The target is a bacterial DUF3617 domain-containing protein.

Target sequence: MKRFIMLLPLVLAACNSGPKVTAENASVEEVSNKVAAAQGSGSFISPGHWDGKVTITNLDMPGMDKMPPEMAKTMKDKMMKGQEFASCVTEADVKSPKAGMFGGDKSCRYDHFTMAGGTIDAKMTCETAGQKRDMTIKGTYSPDSYHTEVTSSGGQAGTMAMTIDAKRAGACTGKEKS

Starting antibody Fv, with VH and VL each numbered sequentially: VH: QVQLQESGPGLVKPSETLSLTCTVSGFIDFLYAFHWVRQAPGKGLEWLGVIFVKIFIFYNTPFTSRLTISVDTSKNQFSLKLSSVTAADTAVYYCARNFLFGAFHWGQGTLVTVSS VL: EIVLTQSPDFQSVTPKEKVTITCRASQSVGSHLHWYQQKPDQSPKLLIKHVSTLQSGIPSRFSGSGSGTDFTLTINSLEAEDAATYYCQQQLFLFLTFGQGTKLEIK

Backbone model:
């Protein structure tokens, strides 16, 4: 009896099929709704206590070269040190992500958003009061960790790049909020 | 649409500390800068300071000895404390947010009067 | 520290006339100069960004020009609703400076 020869690959595919989102030319709300719907087959990340660090890897803004040397050194030291954070990711946060969760608002539209198979790749264009900006998000994730690289450009307003590294460290303590 | 709302006492006595809080709908975004600006009655706009990515805090030079700006991300709030106030500190105080150099999104403002 | 000096401080203007407001920076700000309108009891409203870029929803009678240290806001045919105080504002990096303001009133 060999009826499962073709089904064994299908079982593995089903066991490895996590949530998927693909969107093009979509509002922040549309993407948020798709992310919520996709998590019917499992979450992208696990709920729990998350520890992370934001590091500014590039900052290029008009007028930075006119900064007093002491101020410039302090800023560079803080960029290299980064900012640690902790958060409690609840079941509700996973199932109903807020529209601004990925750094956008109603002034934004995703040119593309892909989140599947442990990778995220997105580009968003925003316009506020006639000022256009874009943002890219590229990274990897698992139930217990993520790494993302975010770049942002405001044209004449400047550019910034950052990395976000986070790891899940057990159940929420009720004292996280960042 | 992001909303900013200033809150705090409308009356402060001379020599005391003026304390204000700005509540931001949603959460405080690392991509934005948050500012305090004030306007004395019949006077122009005066920038007080900024906090950027929760790390960089800069004050306008006249205020460096009296002003503290802080953030509480657990409450989606950022705050202003101005010590040793006088009648010259009577003003409408605005909180504001912008992306890098983009246009400000302003709160509605709150009047603080410094009077005996 | 960059100081912005506006001229005039106050002007009473007849409807449909052309109004010119100047802003001078104490050192070059390149094209990082913006114009705001503020009506009584309201928060400031952005009119023009980066010297000359008219913001969405702002009437075409408003225009801006200049570079470096000398900038001009022009209202080509004043309307009654343009009675307000106008501010130039610079931002280099995270530092902001406002001009002292120009109050326009309608005769």
């Amino acid at each position: 009896m060999k009826r499962f020869i073709m089904l064994l690959p299908l079982v593995l595919a089903a066991c490895n099929s996590g949530p998927k989102v693909t969107a093009e030319n979509a509002s922040v709300e549309e993407v948020s709704n798709k992310v919520a719907a996709a998590q019917g087959s499992g979450s992208f990340i696990s709920p729990g206590h998350w520890d992370g660090k934001v590091t500014i890897t590039n900052l290029d803004m008009p007028g930075m070269d006119k900064m007093p040397p002491e101020m410039a050194k302090t800023m560079k030291d803080k960029m290299m040190k980064g900012q640690e954070f902790a958060s409690c990711v609840t079941e509700a946060d996973v199932k109903s992500p807020k529209a601004g969760m990925f750094g956008g608002d109603k002034s934004c539209r995703y040119d593309h958003f892909t989140m599947a198979g442990g990778t995220i790749d997105a580009k968003m264009t925003c316009e506020t009061a006639g000022q256009k900006r874009d943002m890219t998000i590229k990274g990897t994730y698992s139930p217990d960790s993520y790494h993302t690289e975010v770049t942002s450009s405001g044209g004449q307003a400047g550019t910034m790049a950052m990395t976000i590294d986070a790891k899940r460290a057990g159940a929420c303590t009720g004292k996280e909020k960042s | 649409q992001v909303q900013l709302q200033e809150s705090g006492p409308g009356l402060v006595k001379p020599s005391e500390t003026l304390s204000l809080t700005c509540t931001v709908s949603g959460f405080i975004d690392f991509l934005y800068a948050f500012h305090w600006v004030r306007q004395a009655p019949g006077k122009g706009l005066e920038w007080l300071g900024v906090i950027f990515v929760k790390i960089f805090i800069f004050y306008n030079t006249p205020f460096t000895s009296r002003l503290t700006i802080s953030v509480d991300t657990s409450k989606n709030q950022f705050s202003l404390k101005l010590s040793s106030v006088t009648a010259a500190d009577t003003a409408v105080y605005y909180c504001a947010r912008n992306f890098l150099f983009g246009a400000f999104h302003w709160g509605q403002g709150t009047l603080v009067t410094v009077s005996s | 520290e960059i100081v912005l000096t506006q001229s005039p401080d106050f002007q009473s203007v007849t409807p449909k006339e052309k109004v010119t407001i100047t802003c001078r920076a104490s050192q070059s700000v390149g094209s990082h100069l913006h114009w705001y309108q503020q009506k009584p009891d309201q928060s400031p409203k952005l009119l023009i960004k980066h010297v000359s870029t008219l913001q969405s929803g702002i009437p075409s009678r408003f225009s801006g020009s200049g570079s470096g240290t000398d900038f001009t806001l022009t209202i080509n045919s004043l309307e009654a609703e343009d009675a307000a105080t106008y501010y130039c504002q610079q931002q280099l990096f995270l530092f902001l400076t406002f001009g002292q303001g120009t109050k326009l009133e309608i005769k």

All structures and binding outcomes here are computational estimates, and none has been measured.

Trial 1 makes VL H32I in CDR-L1, replacing a histidine that rests against target Pro62. Predicted affinity decreases, and the starting design remains the incumbent. The variant has no reliable pose, but a flat, polar ring may suit this spot better than a branched hydrocarbon.

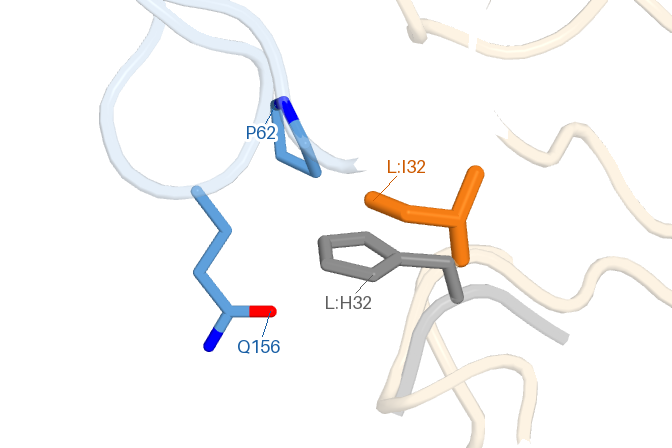
VL H32I overlaid on the earlier pose near target Pro62 and Gln156, with the old side chain gray, the new orange and target residues blue. Only one of the repeated predictions is pictured each time, with dashes for its possible hydrogen bonds; the text follows the consensus of the predictions, so the two can differ.

Trial 2 introduces VH L31W in CDR-H1, where leucine touches target Met160. Computed binding is essentially unchanged, so leucine stays. Tryptophan reaches target Met135, Val150 and Met162, suggesting that this hydrophobic patch accepts extra bulk without rewarding it.

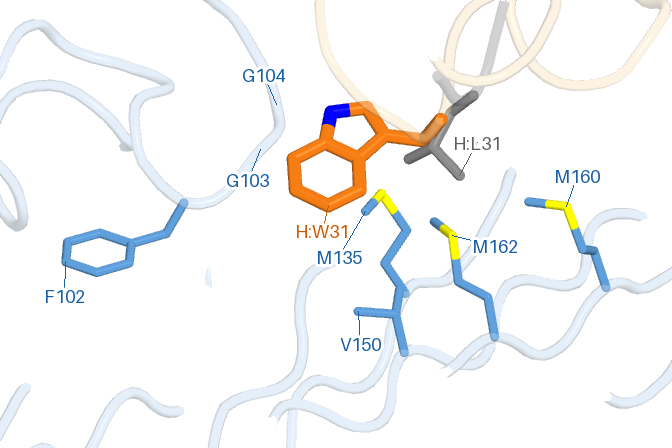
VH L31W with target Met135, Val150, Met160 and Met162.

Trial 3 combines VH F99M, VH F101Q and VL L94F in the CDR3 loops. On the target, VH Phe99 contacts Arg133 and Ser152, VH Phe101 contacts Met61, Pro62 and Ala157, and VL Leu94 contacts Met61. The variant roughly matches the incumbent in silico and is set aside. In a shifted pose, methionine keeps only target Arg133, glutamine hydrogen-bonds to the target Pro62 backbone, and phenylalanine meets target Leu59 and Met75. Gains and losses may cancel.

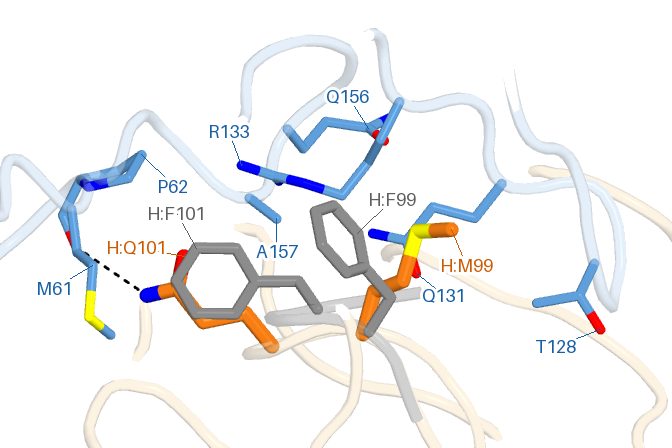
VH F101Q and F99M with target Met61, Pro62 and Arg133.

Trial 4 tests VH Y32T, VH F56D and VL F95D. VH Tyr32 hydrogen-bonds to target Asp105 and Arg133, VH Phe56 nestles among target Ile56, Met75, Lys78 and Met79, and VL Phe95 grazes target Met71. Computed binding goes down sharply, and no dependable pose emerges. Placing carboxylates beside methionines is probably costly, though the mutations' effects cannot be separated.

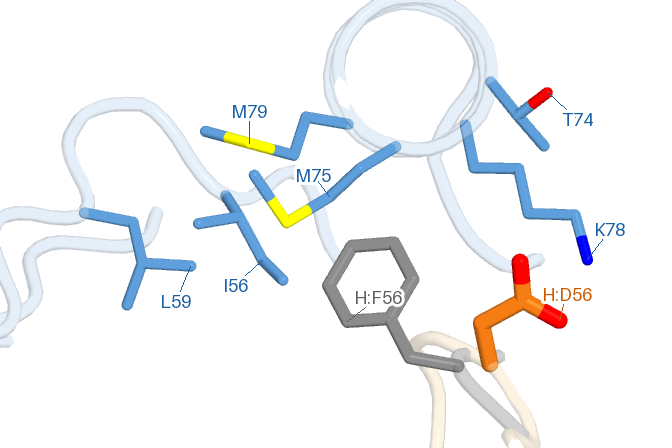
VH F56D overlaid on the earlier pose near target Ile56, Met75, Lys78 and Met79.

Trial 5 pairs VH F52V, at a CDR-H2 ring touching target Leu59 and Met160, with VH F99Y, beside target Arg133 and Ser152. The pair underperforms in silico. Tyrosine hydrogen-bonds to target Ser152, but valine makes no lasting contact, so lost packing may outweigh the new bond.

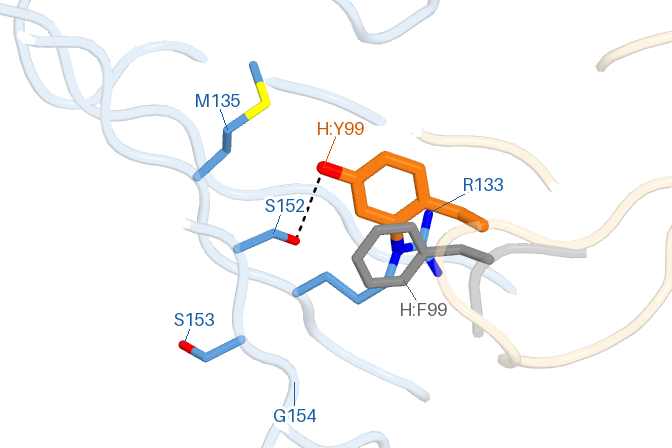
VH F99Y with target Arg133 and Ser152.

Trial 6 makes VH I55L and R97Y. The isoleucine lies against target Lys78 and Gln83, while the arginine forms a salt bridge with target Asp105. Predicted affinity decreases greatly. The pose is uncertain, and losing the charge pair is a plausible but unisolated cause.

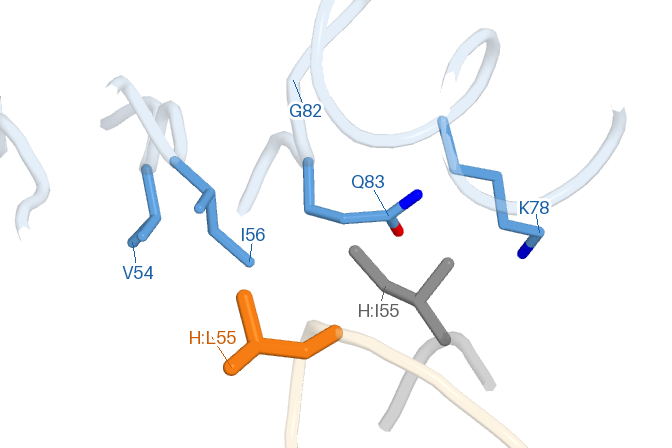
VH I55L with target Ile56, Lys78 and Gln83.

Trial 7 brings together VH F52Y, VH K54Q and VL F93W. VH Phe52 contacts target Leu59 and Met160, and VH Lys54 brushes target Gln83. VL Phe93 sits among target Leu59, Met61, Met64, Met67 and Met75, with a backbone hydrogen bond to target Pro62. This variant badly underperforms in silico and cannot be placed reliably. Tryptophan might crowd the methionine cluster, but either VH mutation could contribute.

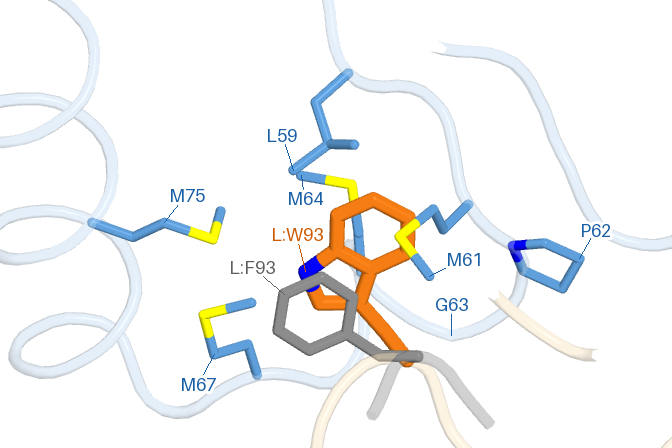
VL F93W overlaid on the earlier pose near target Met61, Met64, Met67 and Met75.

Trial 8 tests VH F56V alone, changing the CDR-H2 ring that contacts target Ile56, Met75, Lys78 and Met79. Computed binding goes down steeply, leaving no trustworthy pose. Since valine is also hydrophobic, this largely helical patch probably needs the ring's size and reach.

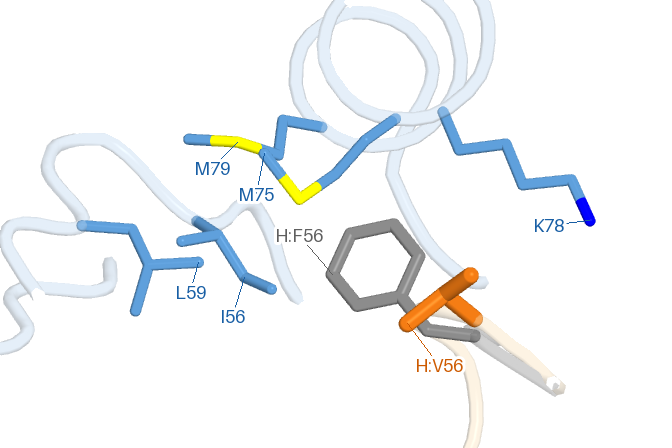
VH F56V overlaid on the earlier pose near target Ile56, Met75, Lys78 and Met79.

Trial 9 combines VH A103P, at a CDR-H3 position without consistent target contact, and VL L94F, beside target Met61. Predicted affinity increases, making this the incumbent. Proline meets target Gln131, phenylalanine spans target Leu59 and Met61, and VH Asp29 gains a salt bridge to target Arg133. Loop stiffening and fuller hydrophobic packing could each contribute.

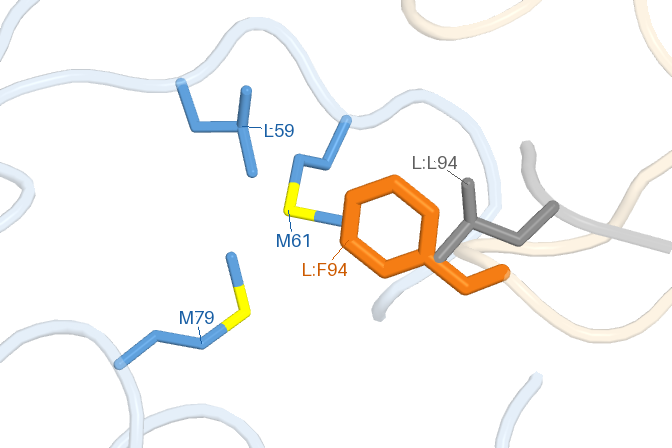
VL L94F with target Leu59, Met61 and Met79.

Trial 10 makes VH K54L, where lysine only skims target Ser178. The result is a large decrease in predicted affinity, with no reliable pose. So slight a contact does not explain the loss, although the charge or polarity of this CDR-H2 position may matter.

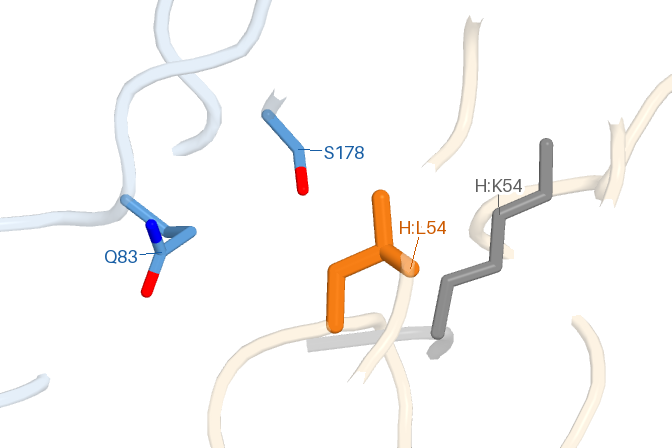
VH K54L with target Gln83 and Ser178.

Trial 11 revisits VH F101Q on its own. The phenylalanine leans on target Met61 and Pro62 and shares a backbone hydrogen bond with target Ala157. The variant outperforms the incumbent in silico and replaces it. Glutamine preserves the target Met61 and Ala157 interactions while hydrogen-bonding to the target Pro62 backbone. Its amide likely satisfies a loop carbonyl as a phenyl ring cannot, a benefit perhaps masked in trial 3.

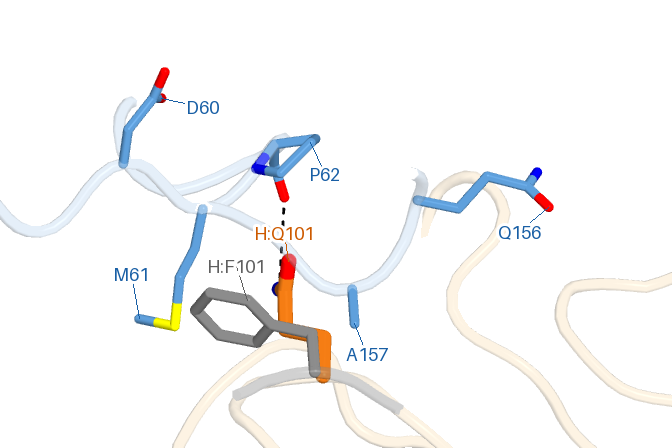
VH F101Q with target Met61, Pro62 and Ala157.

Trial 12 pairs VH F52Y, next to target Met160, with VL F94P, next to target Met61 and Met75. Computed binding holds about level, and neither is kept. Tyrosine contacts target Met61, while proline only grazes target Met67 and Met71. New packing by neighboring binder residues may offset the missing ring.

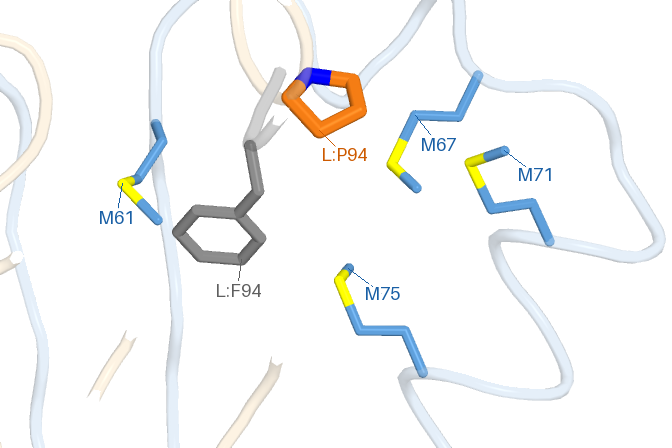
VL F94P with target Met61, Met67, Met71 and Met75.

Trial 13 introduces VH K54R and I55V. The lysine lightly touches target Gln83 and Ser178; the isoleucine contacts target Ile56, Lys78 and Gln83. Predicted affinity scarcely moves, so the incumbent stands. Arginine remains peripheral and valine retains only target Gln83. Conserving charge and branched shape may be enough here.

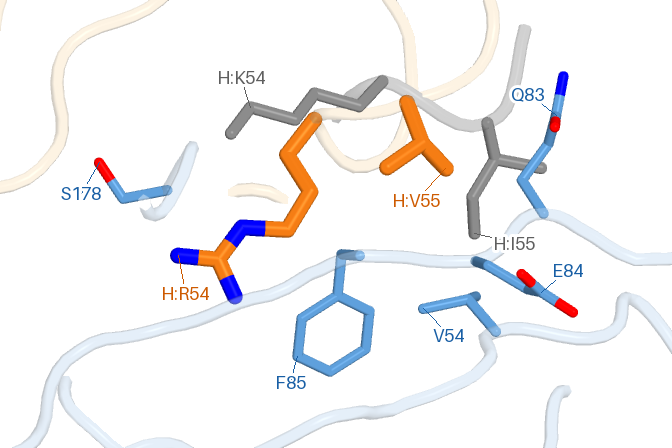
VH I55V and K54R near target Gln83, Phe85 and Ser178, with the old binder overlaid on the new pose.

Trial 14 tests VH H105S and VL F95M, whose original residues touch target Ala129 and Met71, respectively. The variant performs comparably in silico and is not adopted. Serine hardly reaches the target, while methionine maintains the target Met71 contact, suggesting that neither ring is essential.

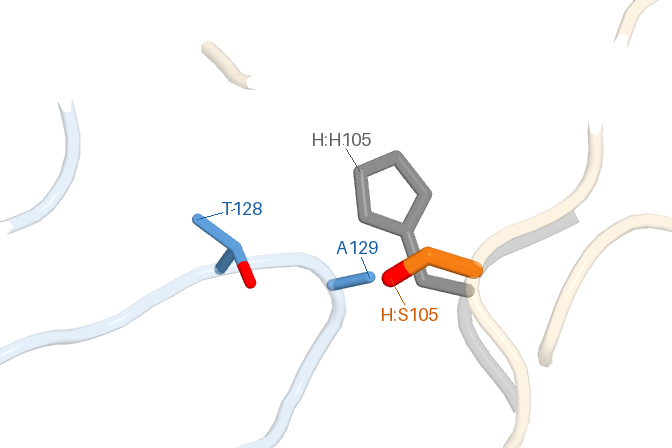
VH H105S with target Thr128 and Ala129.

Trial 15 makes VH G102D in CDR-H3, where glycine brushes target Gln131 and Ala157. Computed binding stays about the same, and glycine is retained. Aspartate rests on target Ala157 without forming a salt bridge, which may be why its charge brings no benefit.

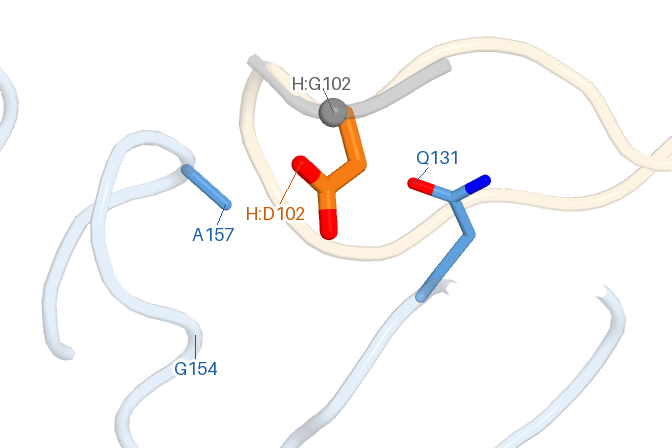
VH G102D with target Gln131, Gly154 and Ala157.

Trial 16 combines VH V53I, VL F93Y and VL F95V. VH Val53 lacks a persistent contact, VL Phe93 now lies along target Lys66, Met67, Pro68 and Met71, and VL Phe95 touches target Met71. Computed binding goes up, and all three enter the incumbent. Isoleucine reaches target Ile56 and Met160, while both VL positions keep their partners. The added hydrophobic packing is a plausible cause, but no single mutation can be credited.

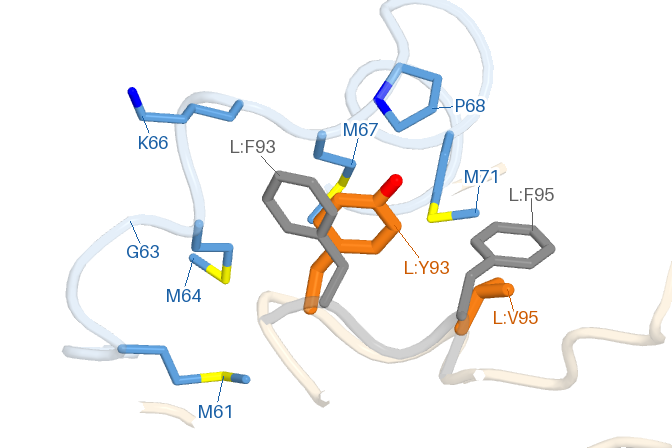
VL F93Y and F95V with target Lys66, Met67, Pro68 and Met71.

Trial 17 makes VH F99E, replacing a ring that covers target Gln131, Arg133, Ser152, Ser153, Gly154 and Met160. Predicted affinity decreases sharply. Glutamate forms a salt bridge with target Arg133 but loses the other partners, so a charge pair apparently cannot replace broad packing across these strands.

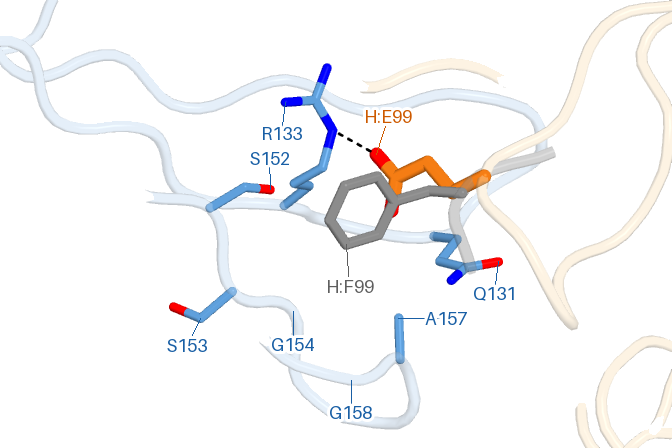
VH F99E with target Gln131, Arg133, Ser152 and Gly154.

The best design overall comes from trial 16 and far outperforms the start in silico. It carries VH V53I, F101Q and A103P with VL F93Y, L94F and F95V.

Final sequence: VH: QVQLQESGPGLVKPSETLSLTCTVSGFIDFLYAFHWVRQAPGKGLEWLGVIFIKIFIFYNTPFTSRLTISVDTSKNQFSLKLSSVTAADTAVYYCARNFLQGPFHWGQGTLVTVSS VL: EIVLTQSPDFQSVTPKEKVTITCRASQSVGSHLHWYQQKPDQSPKLLIKHVSTLQSGIPSRFSGSGSGTDFTLTINSLEAEDAATYYCQQQLYFVLTFGQGTKLEIK

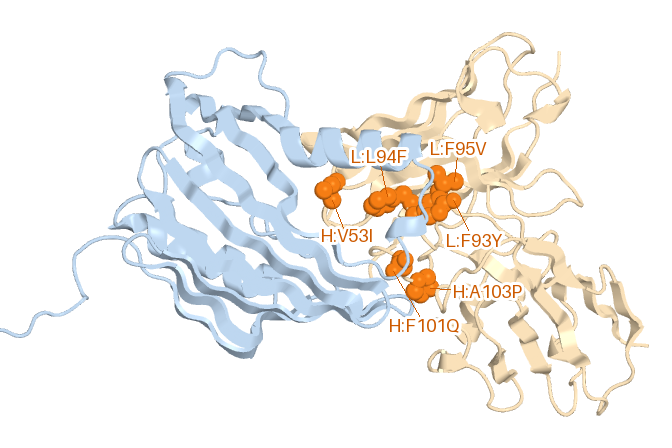
The final complex, with the target pale blue, the binder pale orange and mutated side chains as orange spheres.

For this target, the predictions favor broad hydrophobic coverage of a methionine-rich surface, supported by well-placed polar groups. Single mutations give the clearest evidence: phenylalanine at VH 56 and 99, glutamine at VH 101 to bond with the target backbone, histidine at VL 32, and lysine at VH 54, where arginine also seems acceptable. Combined mutations more tentatively support an aromatic ring at VH 52, isoleucine at VH 53, proline at VH 103, and VL Tyr93, Phe94 and Val95 along the target's methionines. They also argue for keeping VH Tyr32 and Arg97 facing target Arg133 and Asp105.

The predictions disfavor shrinking VH Phe56, putting aliphatic residues at VH 54 or VL 32, and trading a well-packed ring for an acidic side chain, even when a salt bridge is available.